The nanobody covers a patch of strands and loops on GDP-mannose pyrophosphatase from Verrucomicrobiota, where hydrophobic side chains lie among acidic and basic ones.

Target sequence: MSVPALWNLTQENLHAPCVVFDVYKEHFKHPTDGREGDFYVAHAPDWVTVVPVTRDGKIILVRQFRFGIRRLSWEFPGGVIDEGEDFLRAAARETAEETGFTGDAPVPLGSAAANPAIFNNRCRFVLIENCVRTTETHFDANEEIEMKLATPQETLDIARRGEMEHALMLAALAKAVLLRPQLFAR

Starting nanobody: QVQLQESGGGSVQAGGSLRLSCVASGSIRSIDLMDWYRQAPGKQRELVAGIFDSGIANYGDFVKGRFTISRDNAKNTVYLQMDSLKPEDTAVYYCAALITTDGGEARIYWGHGTQVTVSS

Modelled complex:
């Protein structure tokens, strides 16, 4: 029995409420050999990350301070999918809120687990094409966000230089390159 | 350091025309996008028009072909030609631009606004 097994969740209890996520103590049992254990798992809502492309073919990037690493990071816009909200609508909403741009109907680019060792949520990746500025942005008093319109090549260079600190932004970029290679041809 | 300065506002009778200009000055590496917004008393600020450095433009729905945005990239200037003006076009008009400075910082800068008044 050398292959990985699917362990069964048998009990879970709230350990720490942390506002934007909750930590649970989860008890698992191995299906065949009697092993069991407790693991701490963060429960968080699913997240959307958007690759927004302007009508003239540039990618809209945002840069902000990330408290978890205490560094600035170039990122695609995105955020938490609200309870009951369709993730394609969340993609359009977050893009408009953070950048003021709106575009064509959003197109899925797949998903990935945010951090499957510790978190139970997924990030959904979405493409929005033909974006133009339609509204101004509105930020809370403590929010400072840079915005850049980057060519696809500049976006790859930003990633290559390590200036996309967030792993899911690199995943979103990989999905866009794999599923829309024409955007990056040139 | 970076400044946007609007000009060309004023008073005109309904059916008239005005041409707004906005010049960006300071430590500027590039300007990706130049926009015009407007705000009437008691209303939210709304997009009038925007133009990318490529020349591709977009307009708010209320414009209905009456306004034309253009830009002169060599002069860091955006223009708004406003024709067939209506009293409901009365507002303060703001220039906004997405500017990357010589130091590499990129953000949206705003002008101070210019008053446009259209009398019936």
């Amino acid at each position: 029995m050398s292959v990985p097994a699917l362990w069964n969740l048998t009990q879970e209890n709230l350990h720490a409420p942390c506002v934007v996520f909750d930590v649970y103590k989860e008890h698992f049992k191995h299906p065949t050999d009697g092993r069991e254990g407790d693991f701490y798992v963060a429960h968080a809502p699913d997240w959307v990350t958007v690759v927004p492309v302007t009508r003239d073919g540039k990618i809209i990037l945002v840069r902000q301070f990330r408290f978890g690493i205490r560094r600035l990071s170039w990122e695609f816009p995105g955020g938490v999918i609200d309870e009951g909200e369709d993730f394609l609508r969340a993609a359009a909403r977050e893009t408009a809120e953070e950048t003021g741009f709106t575009g064509d109907a959003p197109v899925p680019l797949g998903s990935a687990a945010a951090n499957p060792a510790i978190f139970n949520n997924r990030c959904r990746f979405v493409l929005i094409e033909n974006c133009v500025r339609t509204t101004e942005t509105h930020f809370d008093a403590n929010e400072e966000i840079e915005m850049k319109l980057a060519t696809p090549q500049e976006t790859l260079d930003i990633a290559r230089r390590g200036e996309m600190e967030h792993a899911l932004m690199l995943a979103a970029l990989a999905k866009a390159v794999l599923l829309r290679p024409q955007l990056f041809a040139r | 350091q970076v400044q946007l300065q609007e000009s060309g506002g004023g008073s005109v009778q309904a059916g008239g025309s005005l041409r707004l200009s906005c010049v960006a000055s300071g430590s500027i590496r590039s300007i990706d996008l130049m926009d015009w917004y407007r705000q009437a008393p008691g209303k939210q600020r709304e997009l009038v028009a925007g133009i990318f450095d490529s020349g591709i433009a977009n307009y708010g729905d209320f414009v209905k072909g009456r306004f034309t945005i253009s830009r002169d990239n060599a002069k860091n200037t955006v223009y708004l030609q406003m024709d067939s003006l209506k009293p409901e076009d009365t507002a303060v008009y703001y220039c906004a631009a997405l500017i990357t400075t010589d130091g590499g910082e990129a953000r949206i800068y705003w002008g101070h606004g210019t008053q446009v008044t259209v009398s019936s």

The target's strands contribute T54, K58 and the stretch from E146 to L149, while its loops supply R55, D56, F101 and the stretch from C131 to E136. The binder meets them with all three CDR loops and part of its framework. Both chains are numbered sequentially, without an antibody numbering scheme.

All structures and binding outcomes here are computed predictions, not measurements. A script chooses the swaps and applies them to the parent sequence, meaning the best design so far.

## Variant 1: D32K/L33Y

D32K/L33Y, both in CDR1, comes out far behind the starting design in the prediction. Binder D32 originally forms a salt bridge with target K58 and rests against L149, while binder L33 lies along target R133. The variant has no reliable pose. A lysine facing K58 could be repelled, and a tyrosine could be too bulky, but the pair cannot separate these effects.

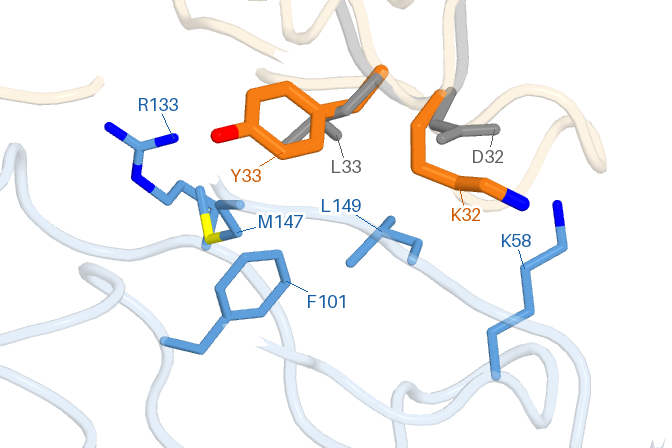
L33Y and D32K laid onto the earlier pose near target K58, F101, R133, M147 and L149, with old side chains gray, new ones orange and target residues blue. These views use one predicted model apiece and draw its polar contacts as dashes; the text goes by what most predictions agree on, which may be fewer bonds.

## Variant 2: F52G/A106K

The prediction puts F52G/A106K far behind. F52 in CDR2 nestles among target T54, D56, F101, V132 and L149, and A106 in CDR3 hydrogen-bonds through its backbone to target E146. No convincing complex emerges. Glycine would leave the ring's space empty, a plausible cost, though the lysine may contribute.

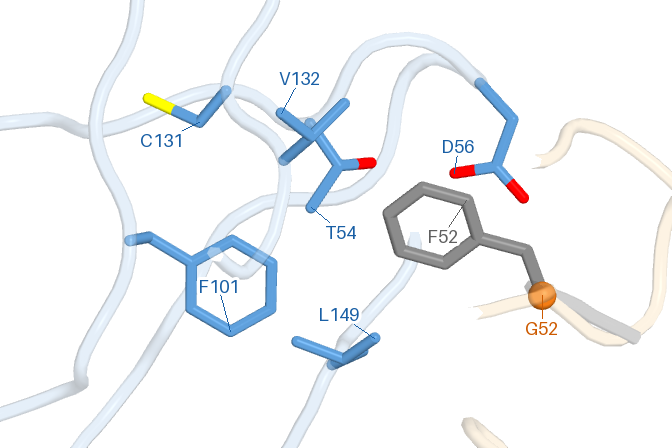
F52G overlaid on the earlier pose, among target T54, D56, F101, C131, V132 and L149.

## Variant 3: D35Q/R107L

With D35Q/R107L, the design falls far behind in the prediction. D35 in CDR1 pairs with target R133 in the parent sequence, whereas R107 in CDR3 only grazes target M147. Glutamine removes the charge needed for that salt bridge, which may matter, but the variant's placement is too uncertain to tell.

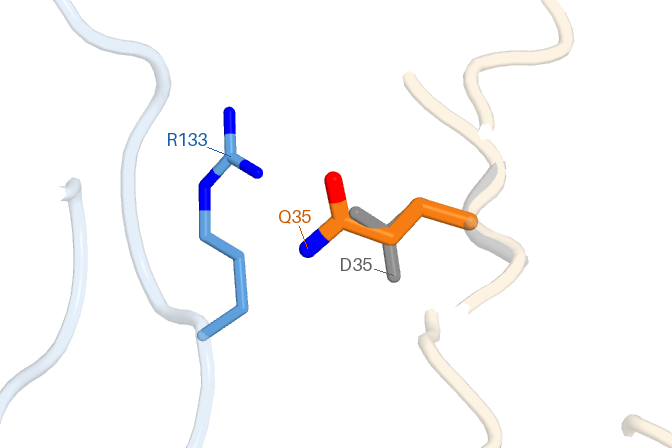
D35Q beside target R133, superimposed on the earlier pose.

## Variant 4: D35G/D53P

D35G/D53P also lands far behind in the prediction. It removes the binder's salt bridges from D35 to target R133 and from D53, in CDR2, to target K58. Glycine loosens a backbone and proline constrains it, so local shape could suffer too. Without a trustworthy pose, both explanations remain inferences.

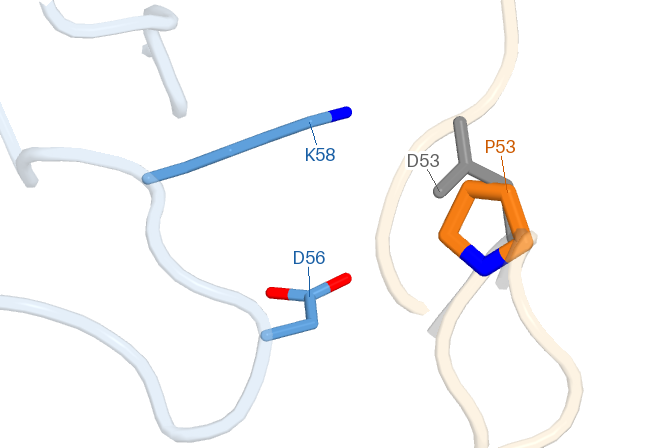
D53P on the earlier pose, with target D56 and K58.

## Variant 5: D35Y/A106H

The predicted result for D35Y/A106H is far behind the parent sequence. Rings replace both the acid facing target R133 and the small CDR3 residue beside target E146, and the binder finds no clear placement. Lost charge pairing or crowding could each account for this.

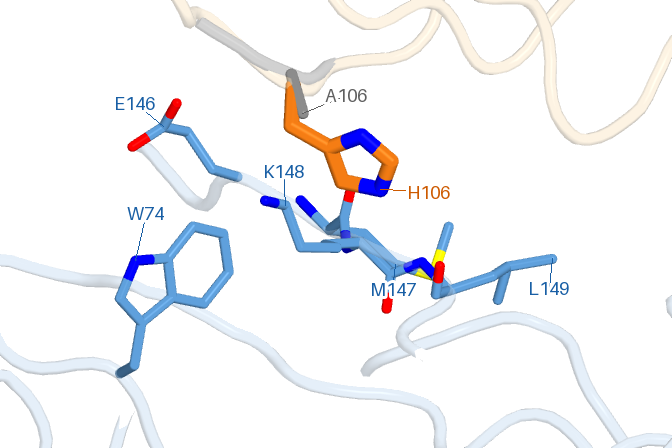
A106H laid onto the earlier pose near target W74, E146, M147, K148 and L149.

## Variant 6: D32E/I56V

D32E/I56V comes out ahead in the prediction and becomes the parent sequence. The binder's longer E32 still leans on target L149 but loses the salt bridge to K58. In CDR2, V56 touches target R55 and D56 as isoleucine did, keeping the branched shape with one carbon fewer. These contacts do not explain the gain, though they suggest that the salt bridge from position 32 is dispensable.

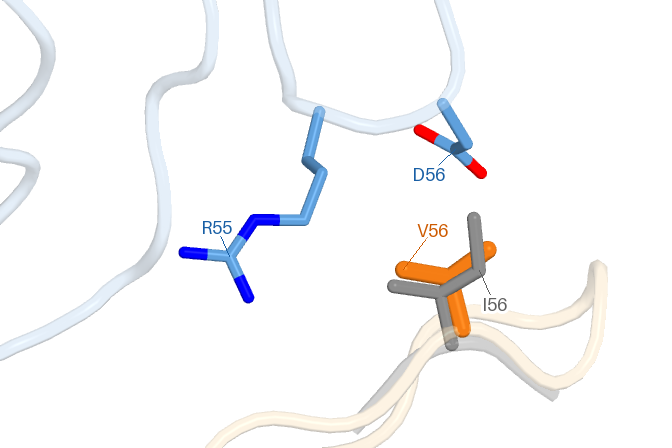
I56V beside target R55 and D56.

## Variant 7: S54N/N58I

S54N/N58I, both in CDR2, drops far behind the new parent sequence in the prediction. Binder S54 hydrogen-bonds to target D56, and binder N58 sits against target V132 while bonding to the backbone of R133. The new contacts cannot be read reliably. Isoleucine has no side-chain group for hydrogen bonding, and asparagine may be too long for the serine's place.

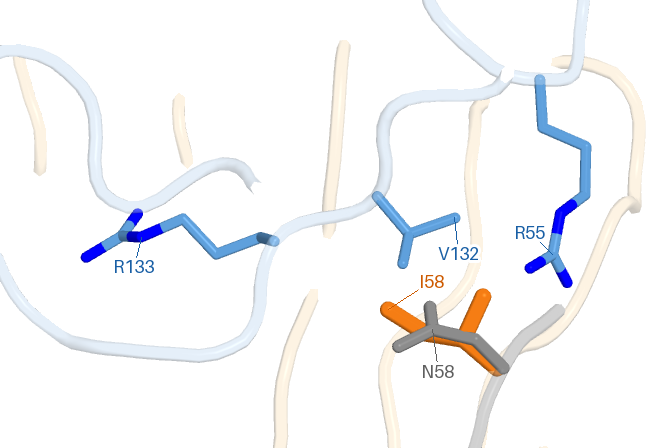
N58I overlaid on the earlier pose, with target R55, V132 and R133.

## Variant 8: F52K/R107Y

The prediction leaves F52K/R107Y far behind. A flexible, charged lysine replaces the binder's ring next to target F101, V132 and L149, and no dependable pose results. Those hydrophobic neighbours probably suit lysine poorly, even with target D56 nearby. Binder R107 hardly reaches target M147, but its swap cannot be excluded as a cause.

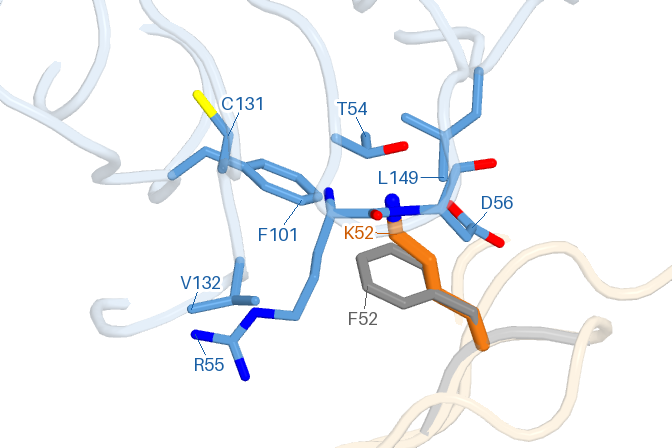
F52K on the earlier pose, among target T54, R55, D56, F101, C131, V132 and L149.

## Variant 9: F52Y/R107Y

F52Y/R107Y likewise finishes far behind in the prediction. Binder position 52 keeps its ring and gains only a hydroxyl, yet the docking is again uncertain. The site around target F101 and V132 may have no room for that polar group. However, this variant shares R107Y with the previous one, and that swap could account for both results.

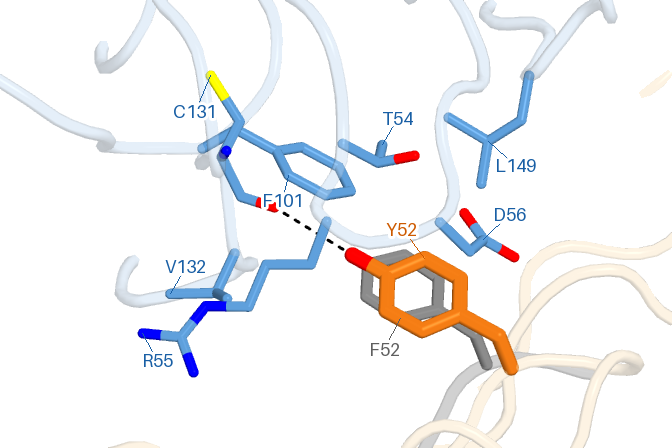
F52Y with target T54, R55, D56, F101, C131, V132 and L149.

## Variant 10: S54N/E105K

S54N/E105K trails far behind in the prediction. It lengthens the binder residue that bonds to target D56 and reverses a CDR3 charge that only brushes target E146. A lysine near E146 looks reasonable electrostatically, but no well-defined complex appears. This second setback with S54N casts suspicion on that swap without isolating it.

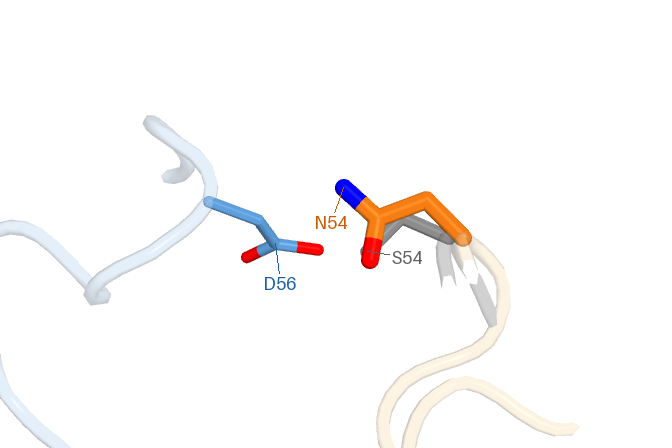
S54N next to target D56, superimposed on the earlier pose.

## Variant 11: D53N/V56L

For D53N/V56L, the predicted outcome is far behind the parent sequence. Binder D53 lies near the like-charged target D56 but also pairs with target K58, so a neutral amide removes attraction along with repulsion. Leucine at binder position 56 changes the shape presented to target R55 and D56. Either could hurt, and the pose is unresolved.

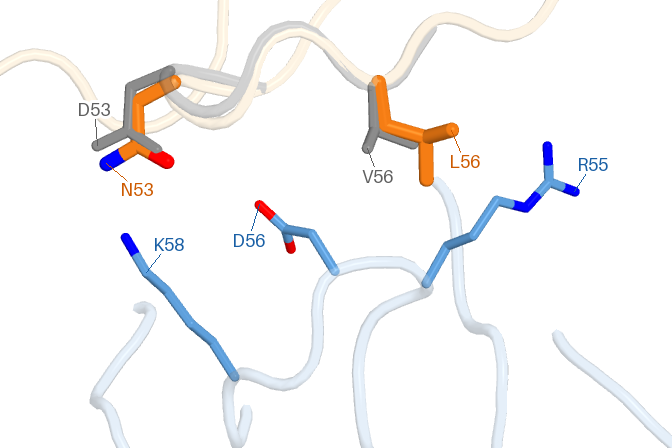
V56L and D53N laid onto the earlier pose, with target R55, D56 and K58.

## Variant 12: L33N/V56T

L33N/V56T comes out far behind in the prediction. In the parent sequence, L33 touches target F101 and R133, and V56 lies against target R55 and D56. Both swaps put a polar group into a nonpolar side chain with little change in size. Shielding those groups from water may be costly, although there is no firm pose to check.

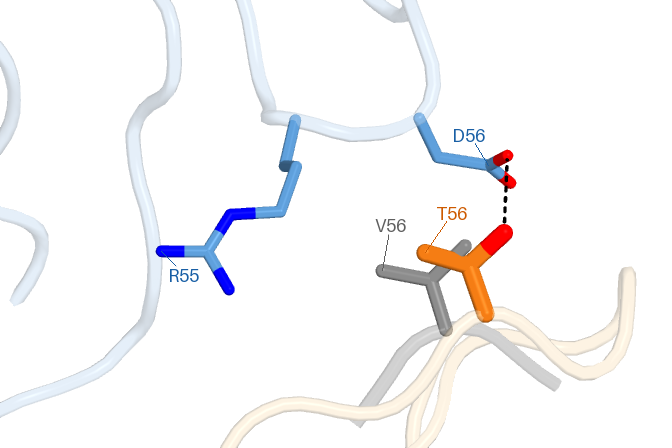
V56T alongside target R55 and D56.

## Variant 13: E32D/I108T

E32D/I108T moves ahead in the prediction and is carried forward. The binder's restored D32 keeps its contact with target L149 and adds a hydrogen bond to that residue's backbone. In CDR3, I108 lay against target R133 and M147, whereas T108 hydrogen-bonds to R133. A small hydroxyl-bearing side chain plausibly suits the arginine, but either swap could supply the gain. The parent sequence now differs from the start by I56V/I108T.

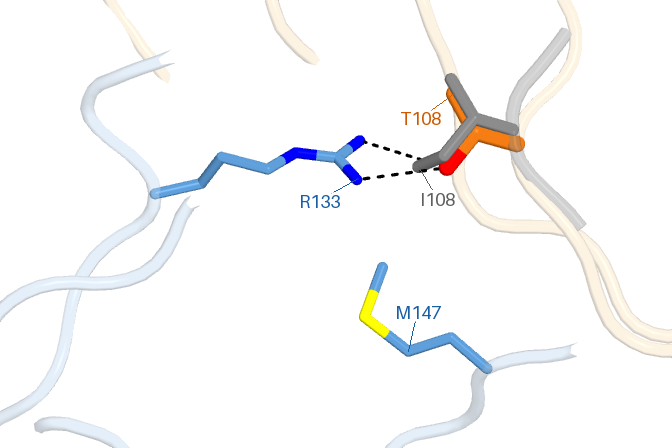
I108T with target R133 and M147.

## Variant 14: T100E/E105T

The prediction places T100E/E105T behind the parent sequence. Both CDR3 positions previously made only glancing contact. Now E100 forms a salt bridge with target K148, and T105 rests on target E146. Elsewhere, however, binder D32 loses its bond to the target L149 backbone, binder L33 leaves target F101, and binder A106 loses its backbone bond to E146. Those losses seem to outweigh the local gains.

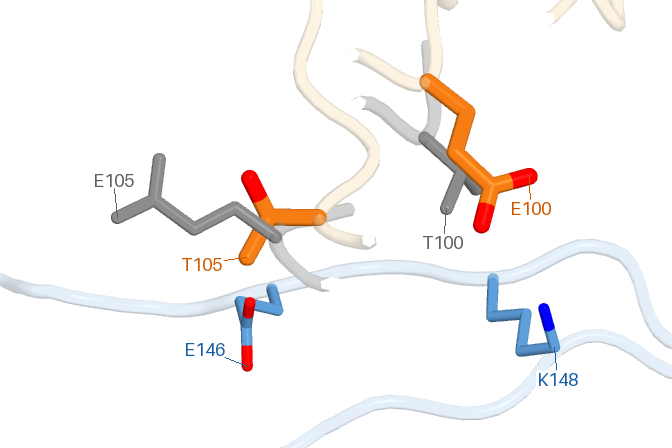
E105T and T100E near target E146 and K148.

## Variant 15: N58Y/L98W

N58Y/L98W ends up far behind in the prediction. Binder Y58 preserves the contact with target V132 and the bond to the R133 backbone, and also lies against R133. In CDR3, L98 touched target M147 and L149, but W98 keeps only M147. Binder D32 also loses its hold on L149, and binder F52 loses V132. The larger rings may be nudging the binder out of its close fit.

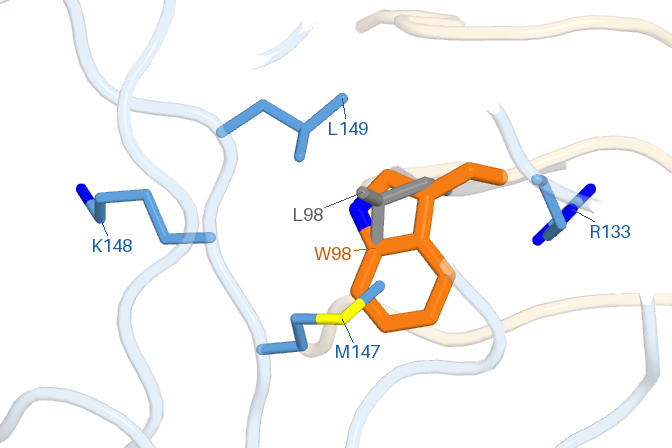
L98W among target R133, M147, K148 and L149.

## Variant 16: A57S/I99A

With A57S/I99A, the design pulls ahead in the prediction, and both swaps join the parent sequence. A57 in CDR2 scarcely met target R55, while S57 hydrogen-bonds to it through the binder backbone. Alanine has the same backbone atoms, so a small shift of the loop may be responsible. Position 99 in CDR3 has no persistent target contact before or after, though an indirect contribution is possible.

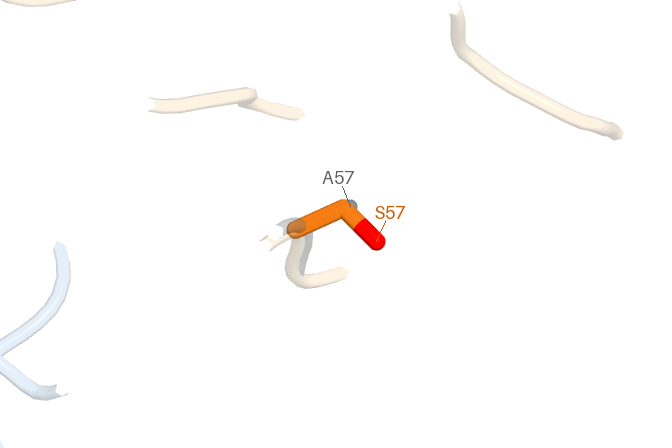
A57S in close-up, with no target residue near enough to be drawn.

## Variant 17: L33T/S54T

L33T/S54T falls far behind in the prediction. Threonine shortens the binder side chain lying along target R133 and adds a methyl group to the one bonding to target D56. Position 54 keeps a hydroxyl, but branching near the backbone could misdirect it. The complex is too uncertain to assign a cause.

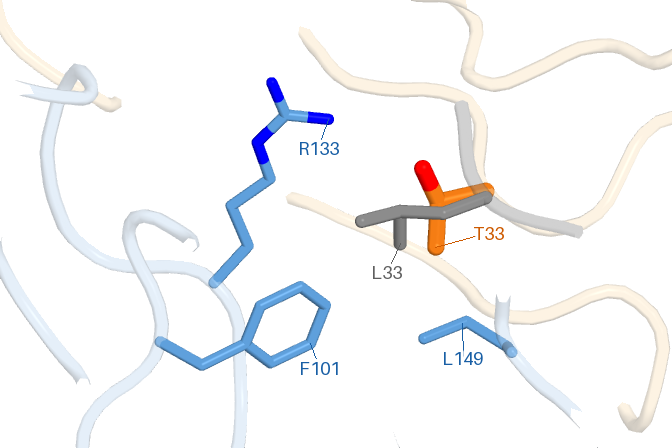
L33T with target F101, R133 and L149.

## The resulting design and the target's preferences

The best design is variant 16, which carries I56V/A57S/I99A/I108T. It comes out far ahead of the start in the prediction, with a confidently modelled interface.

Final nanobody: QVQLQESGGGSVQAGGSLRLSCVASGSIRSIDLMDWYRQAPGKQRELVAGIFDSGVSNYGDFVKGRFTISRDNAKNTVYLQMDSLKPEDTAVYYCAALATTDGGEARTYWGHGTQVTVSS

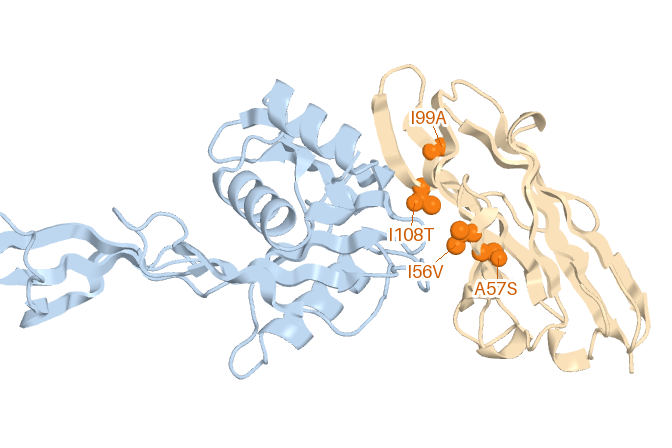
The whole final complex, with the target pale blue, the binder pale orange and side chains that differ from the start as orange spheres.

The predictions favor a hydrophobic centre of moderate bulk: binder F52 against target F101, V132 and L149, binder L98 against M147 and L149, and binder L33 along R133. Around it they favor compact side chains. Binder D32 and D53 offer negative charge to target K58, binder S54 and T108 offer hydroxyls to target D56 and R133, and binder V56 provides a small nonpolar surface beside target R55. Hydrogen bonds involving backbone link binder S57 to target R55, binder N58 to target R133, and binder A106 to target E146 and M147. The framework's Y37, R45, L47 and W110 cover target T134 to E136, but were never varied.

The predictions also favor keeping binder D35, although its salt bridge is absent from the final model. They disfavor variants that replace F52 or L33, enlarge S54, remove the acids near target K58, or put large rings at binder positions 58 and 98 together. Since every swap came with a partner, these preferences are inferences. Overall, the modelled interface favors modest changes that preserve the central packing and add hydrogen bonds around it.